Side-chain preferences of a minibinder against an archaeal formyltransferase

A glutamate stands out in the binding site on the target, archaeal phosphoribosylglycinamide formyltransferase 1. It lies in a loop just ahead of a hydrophobic strand, where a helix and a strand of the 66-residue binder both reach it. All structures and binding outcomes described here are computed rather than measured.

Target sequence: MEALIRHQMSRPCLHQTTLVVSNLASATGLQKAEAYGITTVITEVDASIPNPSERREEHERRLLTILNQHNIEAVILSGYMRILSPHFVAPWKGRLMNIHPSLLPNYPGAHAHRDALADGATVTGCTVHFVDEGVDTGQILAQREVDVFPEDDEHSLSERVKKIEHKLYPEVIDRFAAGEIEHH

Starting binder sequence: MLTADEERLLEEFERYLERKRRAGEPPDPAIVYAYRPGFNSRMLAAIARRRGGKVRVAILPSRDYF

Structure prediction before any mutation:
């Protein structure tokens, strides 16, 4: 988040972050967004709804309303992959992006760094992709390799990958906002 | 440049979204899905330039990842 906002502030670019939405009131990203003068919204899941599917759909309806109220044209996810239902994904196809800390299709899901280390990988990376109804299965927009060293643990690997993500994601969003990315 | 059909599609969709904003209701996913072919990168870039502005982005962060 901060890397993208600094990119937008430090140079002419065709995109602007106008909203940050979190489902957690305690998210540190909210404080950083507020320090940059960016509007923040907290949309907590209604835990009083017992059925998990109804709970997800109720939250997603509120999220869709918020995005429309703020005139949002594209949505940027960053490892925030709760399972999104088809009802949320469908209206955002072709303008909903995520970054995943592996060279997809390798190491999808919540434990990309752990799985790469357990596999004895010598190379990993990050992938920017459009989001579809699957987990980490949407159209790949860009990838970048990151070396894995024998002495790495999850922390050292995640920090190295994060530095590359901070460069790659703004570059892809630049291309998207310039009209240079086709959605299949 | 947007084609005449693309401009009409955009105007219809923007009117629909405005009605939903005034009502405080979420847009119907099926209706937004029907308009999705008109909301690609090229069209969003063209729309932003027509209003003299930038593509408006929302970030949904995971903890500290940006």

This glutamate, E73, forms salt bridges with binder R51 and R56. The binder's strand, V55 to L60, pairs through its backbone with target segments L14 to V21 and E73 to I76, while its third helix rests against target F176 and A178. Each mutant is compared with the reference, the best design so far, which is initially the starting binder.

(1) V57->I enlarges a binder strand residue that lies against target I76. Carrying this substitution, the binder is predicted to bind like the reference. Isoleucine keeps the backbone pairing and also reaches target H15, apparently to little effect.

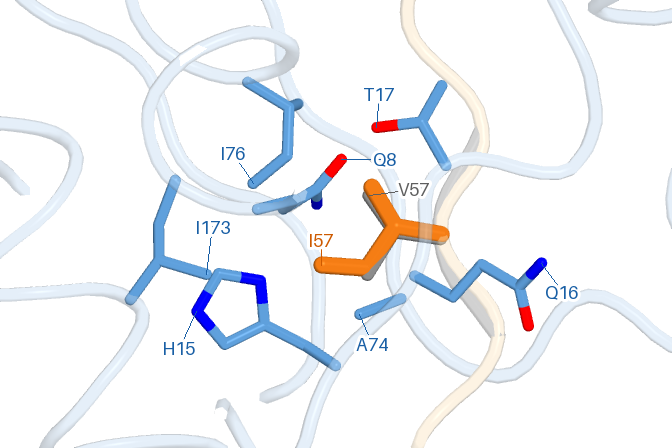
V57->I near target H15 and I76, with the old side chain gray, the new one orange and target residues blue. Each close-up shows one of several predicted models, with close polar atoms joined by dashes; the text follows the consensus of the predictions, so the two can differ.

(2) P26->V replaces a binder loop proline that touches target R61. According to the prediction, the mutant binds no differently from the reference. Valine finds no lasting partner, which suggests that the loop contact is dispensable.

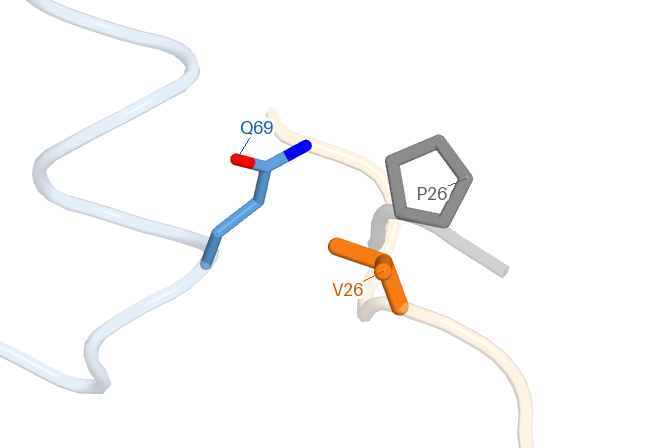
P26->V near target Q69, with the old binder superimposed on the new pose.

(3) A58->L alters a strand position facing target L19 and I72. Of the two designs, the better predicted binder is the reference. Leucine retains the backbone bonds and additionally touches target V21 and L67, but its bulk probably crowds a space suited to a methyl group.

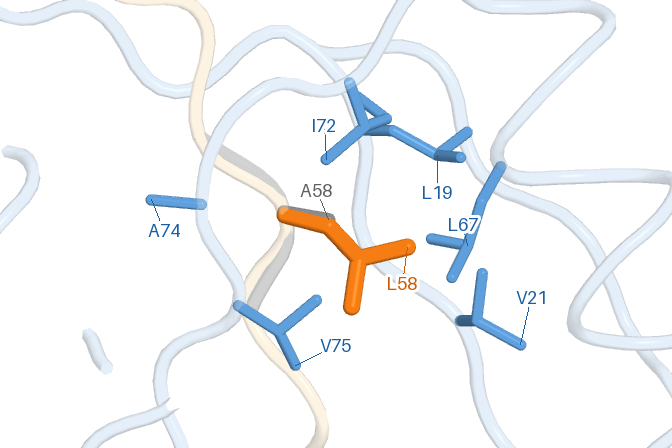
A58->L among target L19, V21, L67 and I72.

(4) L60->M/F66->V changes a strand leucine seated against target V21, V75, L77 and Y80, along with a terminal residue that has no stable contact. Against the target, this form is expected to perform on a par with the reference. Methionine exchanges V21 for target L63 and F88, so this hydrophobic patch seems to accept either side chain.

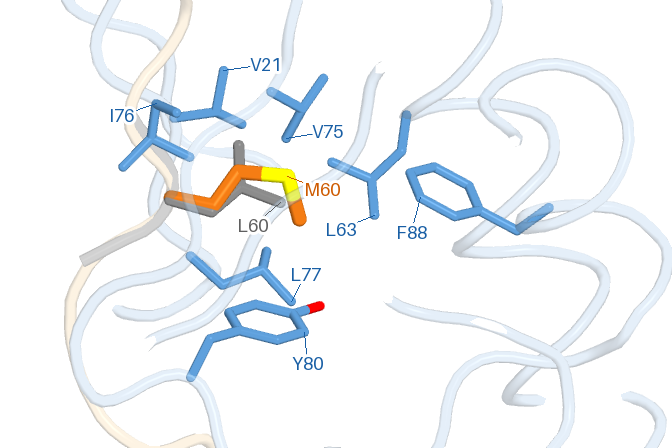
L60->M among target L63, V75, L77, Y80 and F88.

(5) Y65->V shortens a binder tail residue that only grazes target S78, P101 and E165. Its predicted binding is probably indistinguishable from that of the reference. Valine makes no persistent contact, implying that the ring contributes little.

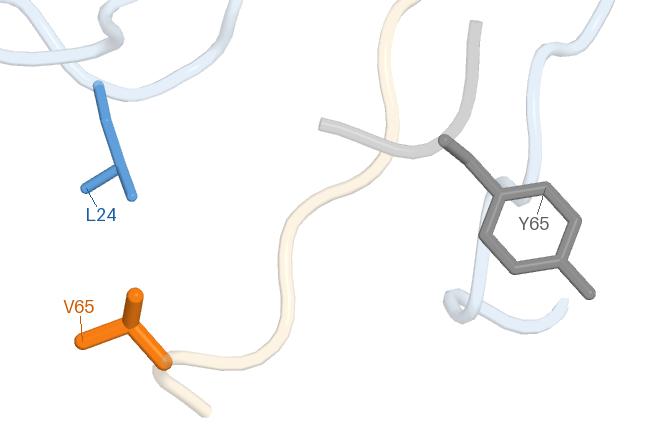
Y65->V near target L24, with the old binder superimposed on the new pose.

(6) Y33->L/I47->H changes residues in the second and third helices that brush target P91 and E73, respectively. In the modelled complex, the mutant binds more favorably than the reference, and both substitutions are carried forward. Binder L33 settles against P91 while H47 remains marginal, and binder R36 and N40 gain contacts with target R95 and H183. Better seating of the helices may be responsible, but neither substitution can be credited alone.

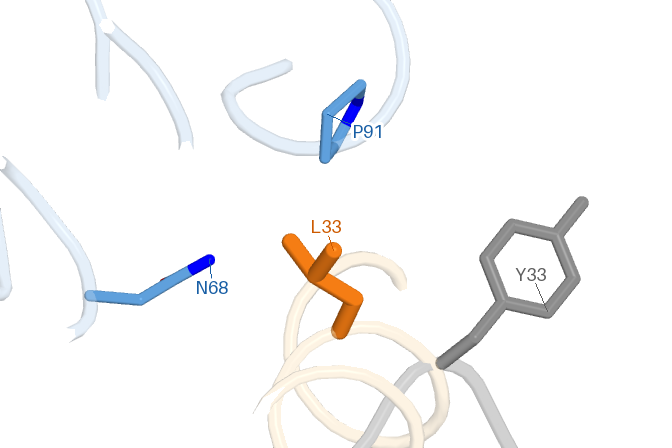
Y33->L near target N68 and P91, with the old binder superimposed on the new pose.

(7) Y65->R replaces the tail tyrosine, whose backbone now hydrogen-bonds to target N23. With arginine here, the binder is predicted to bind like the reference. That bond disappears, as do the contacts of binder D64 with target S22 and N23, suggesting that these attachments matter little.

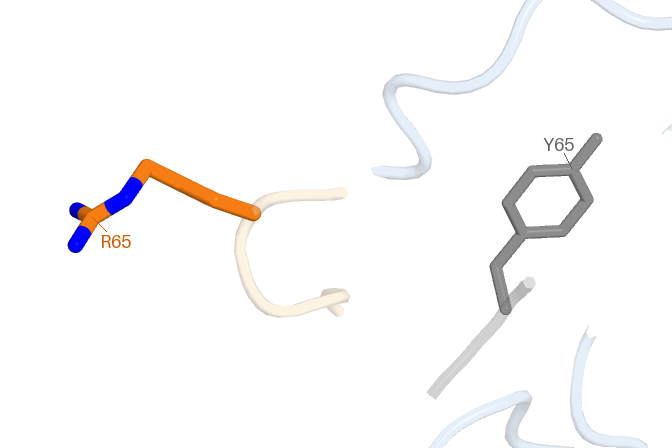
Y65->R, with the old binder superimposed on the new pose and no target residue close enough to draw.

(8) R56->K alters the strand arginine that lies against target T18 and N71 and forms a salt bridge with E73. According to the prediction, the mutant binds no differently from the reference. Lysine loses the bridge but keeps the main-chain bonds to target E73 and A74, which may be the more important interaction.

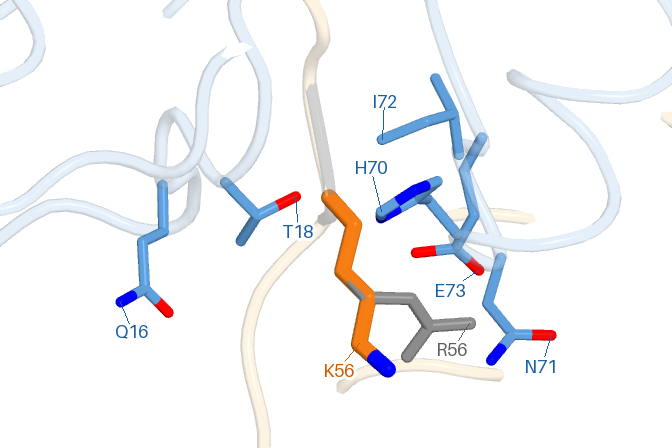
R56->K beside target T18, N71 and E73.

(9) A45->N places an amide on the third helix, where alanine touches target A178. Of the two designs, the better predicted binder is the mutant, which becomes the reference. Asparagine keeps that contact and hydrogen-bonds to the backbone of target A177, plausibly satisfying an exposed carbonyl at the end of a helix.

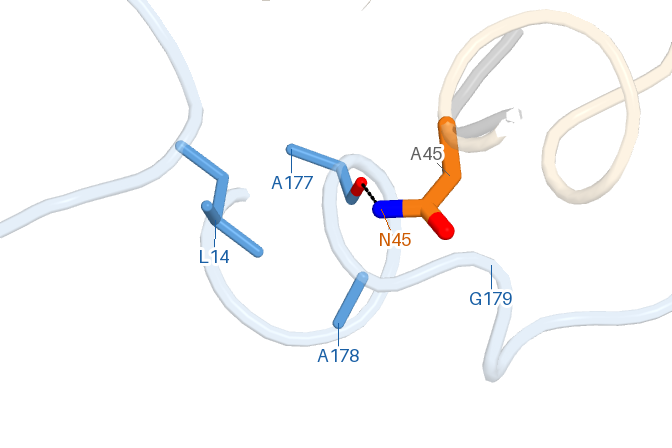
A45->N beside target A177, A178 and G179.

(10) V55->N/F66->V replaces a strand valine lodged against target H15 and A177, and the terminal phenylalanine, which now touches target M1 and A3. Predicted binding is probably far looser than for the reference. Binder N55 hydrogen-bonds to target E73 but leaves A177, binder R56 loses its salt bridge, and V66 has no stable partner. A polar group in a nonpolar niche is a likely cause, although the two substitutions are not separated.

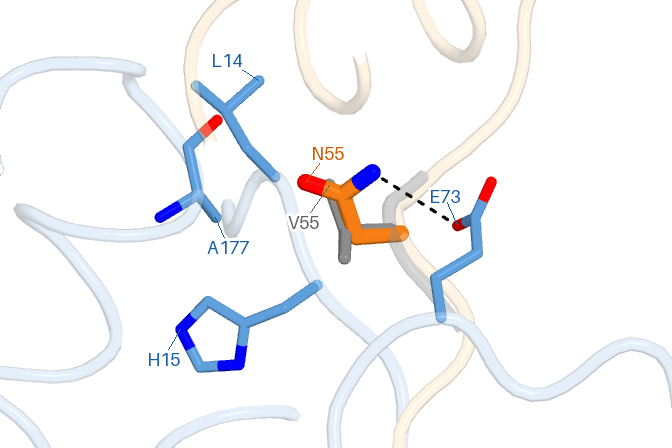
V55->N among target L14, H15, E73 and A177.

(11) Y65->R recurs in the current reference, where the tyrosine rests on target S78. Against the target, this form is expected to perform on a par with the reference. Arginine forms a salt bridge with target E165, whose benefit is perhaps offset by the cost of ordering a mobile tail.

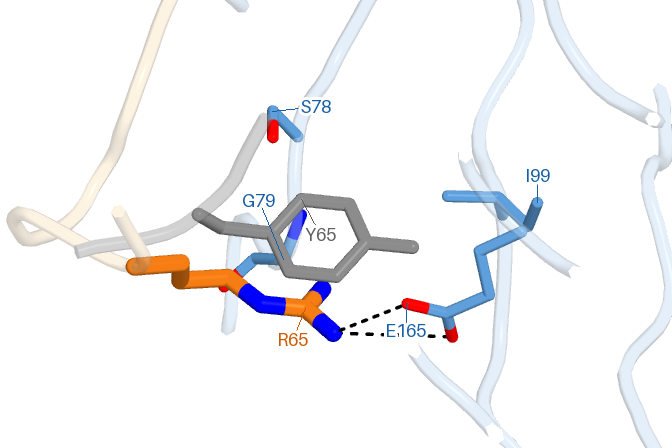
Y65->R near target S78, G79 and E165.

(12) Y65->T puts a small polar residue in place of the same ring on target S78. In the modelled complex, the mutant binds as favorably as the reference. Threonine holds no steady contact, again consistent with a permissive position.

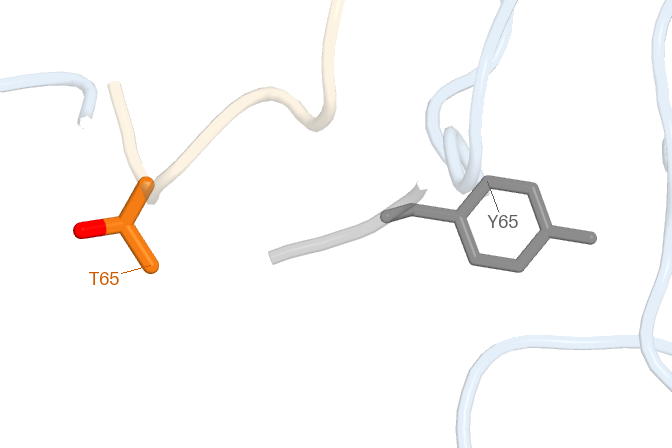
Y65->T, with the old binder superimposed on the new pose and no target residue within drawing range.

(13) V55->A/V57->I changes both strand valines, the first against target H15 and A177, the second against I76. Carrying this pair, the binder is predicted to bind far worse than the reference. Backbone pairing survives and I57 adds target H15, but alanine falls short of A177. Since V57->I alone is neutral in the starting binder, lost packing at position 55 is the likelier cause.

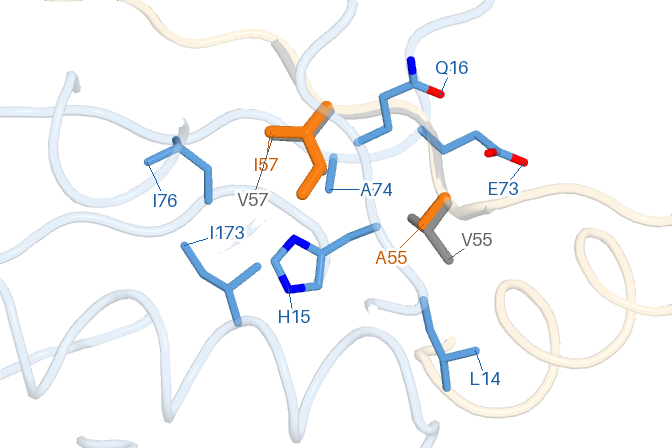
V55->A/V57->I near target L14, H15, Q16 and I76.

(14) L33->V/R51->M alters a second-helix leucine that now only skims target N68, and the third-helix arginine paired with target E73. According to the prediction, the mutant binds worse than the reference. Valine rests against N68, whereas methionine leaves the interface. The missing salt bridge may explain the decline, though neither substitution is tested alone.

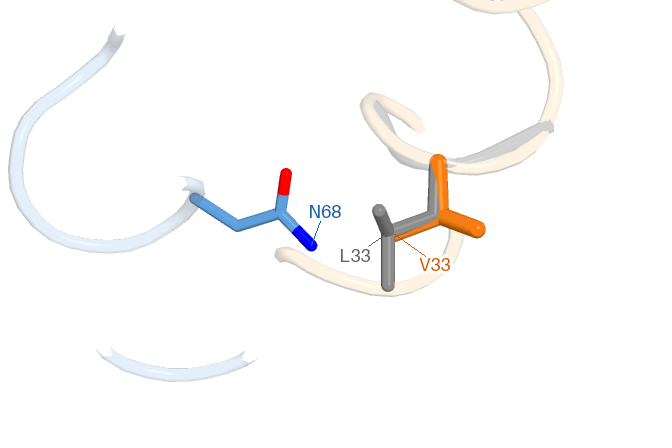
L33->V beside target N68.

(15) R56->S truncates the strand arginine that spans target T18, N71 and E73. Of the reference and the mutant, neither is predicted to be the better binder. Serine gives up the salt bridge, hydrogen-bonds to T18 and preserves the strand pairing. As with lysine, the backbone appears to do most of the work.

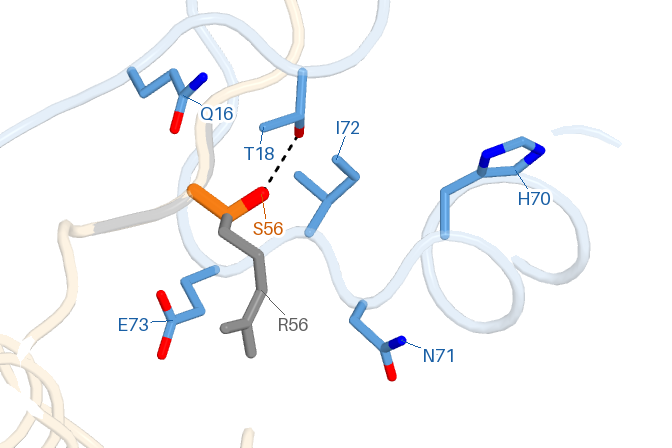
R56->S beside target T18, N71 and E73.

(16) P37->S replaces a second-helix proline that touches target P91. Against the target, this form is expected to perform better than the reference, and the substitution is retained. Serine keeps the contact, and binder L33 returns to P91. Removing the rigid ring may let the helix settle more comfortably, although the contacts alone do not establish this.

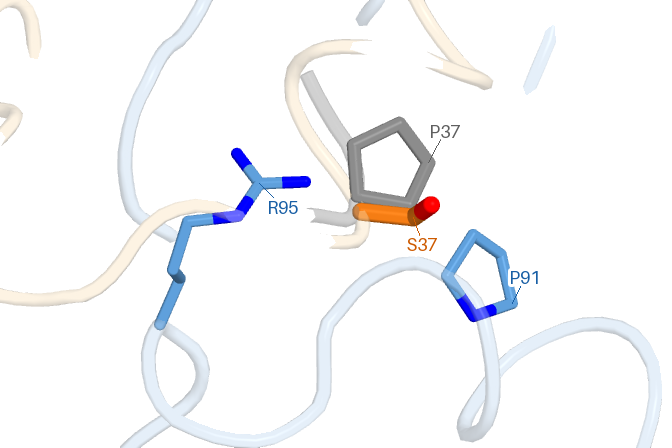
P37->S near target P91 and R95.

(17) R36->Y/V55->T changes a second-helix arginine hydrogen-bonded to target N71 and, through its backbone, R95, together with the valine against target H15 and A177. The predicted complex is probably far looser than that of the reference. Tyrosine hydrogen-bonds to target E73 and lies against R95, while binder T55 and N45 both lose their hold on A177. Threonine resembles valine in shape, so its polarity may be at fault, but the tyrosine could share the blame.

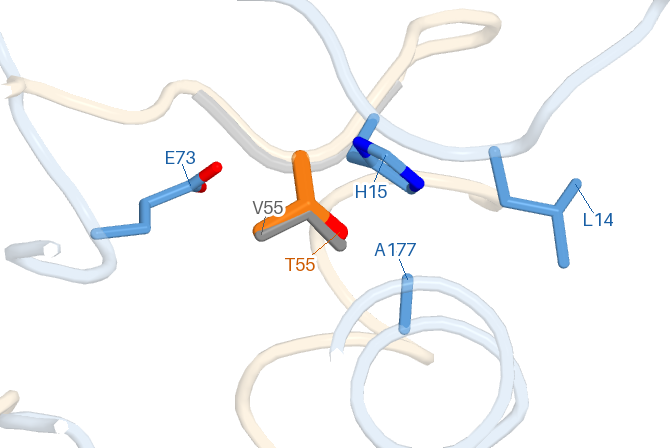
V55->T among target L14, H15, E73 and A177.

The best design overall is mutant 16, which carries Y33->L/P37->S/A45->N/I47->H. It is predicted to bind far better than the starting binder, and its interface is modelled with confidence.

Final binder sequence: MLTADEERLLEEFERYLERKRRAGEPPDPAIVLAYRSGFNSRMLNAHARRRGGKVRVAILPSRDYF

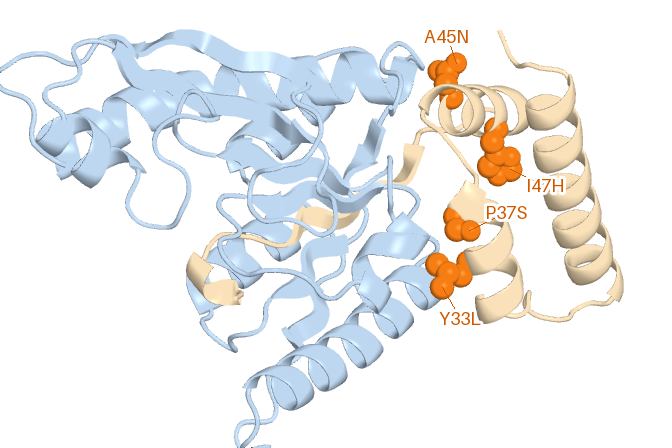
The final complex, with the target pale blue, the binder pale orange and side chains that differ from the start as orange spheres.

The predictions favor a binder whose strand, positions 55 to 60, pairs with the target along both edges and carries nonpolar side chains of fitting size. They prefer valine at 55, reaching target A177, and alanine at 58, while accepting valine or isoleucine at 57 and leucine or methionine at 60. In the binder's helices, they favor asparagine at 45 to engage the target backbone, serine over proline at 37, and L33 together with H47. Of the two arginines at target E73, binder R51 appears worth keeping, whereas R56 is replaceable, as are binder P26 and Y65. The changes to avoid are a smaller or polar residue at 55, added bulk at 58 and, less certainly, loss of the positive charge at 51.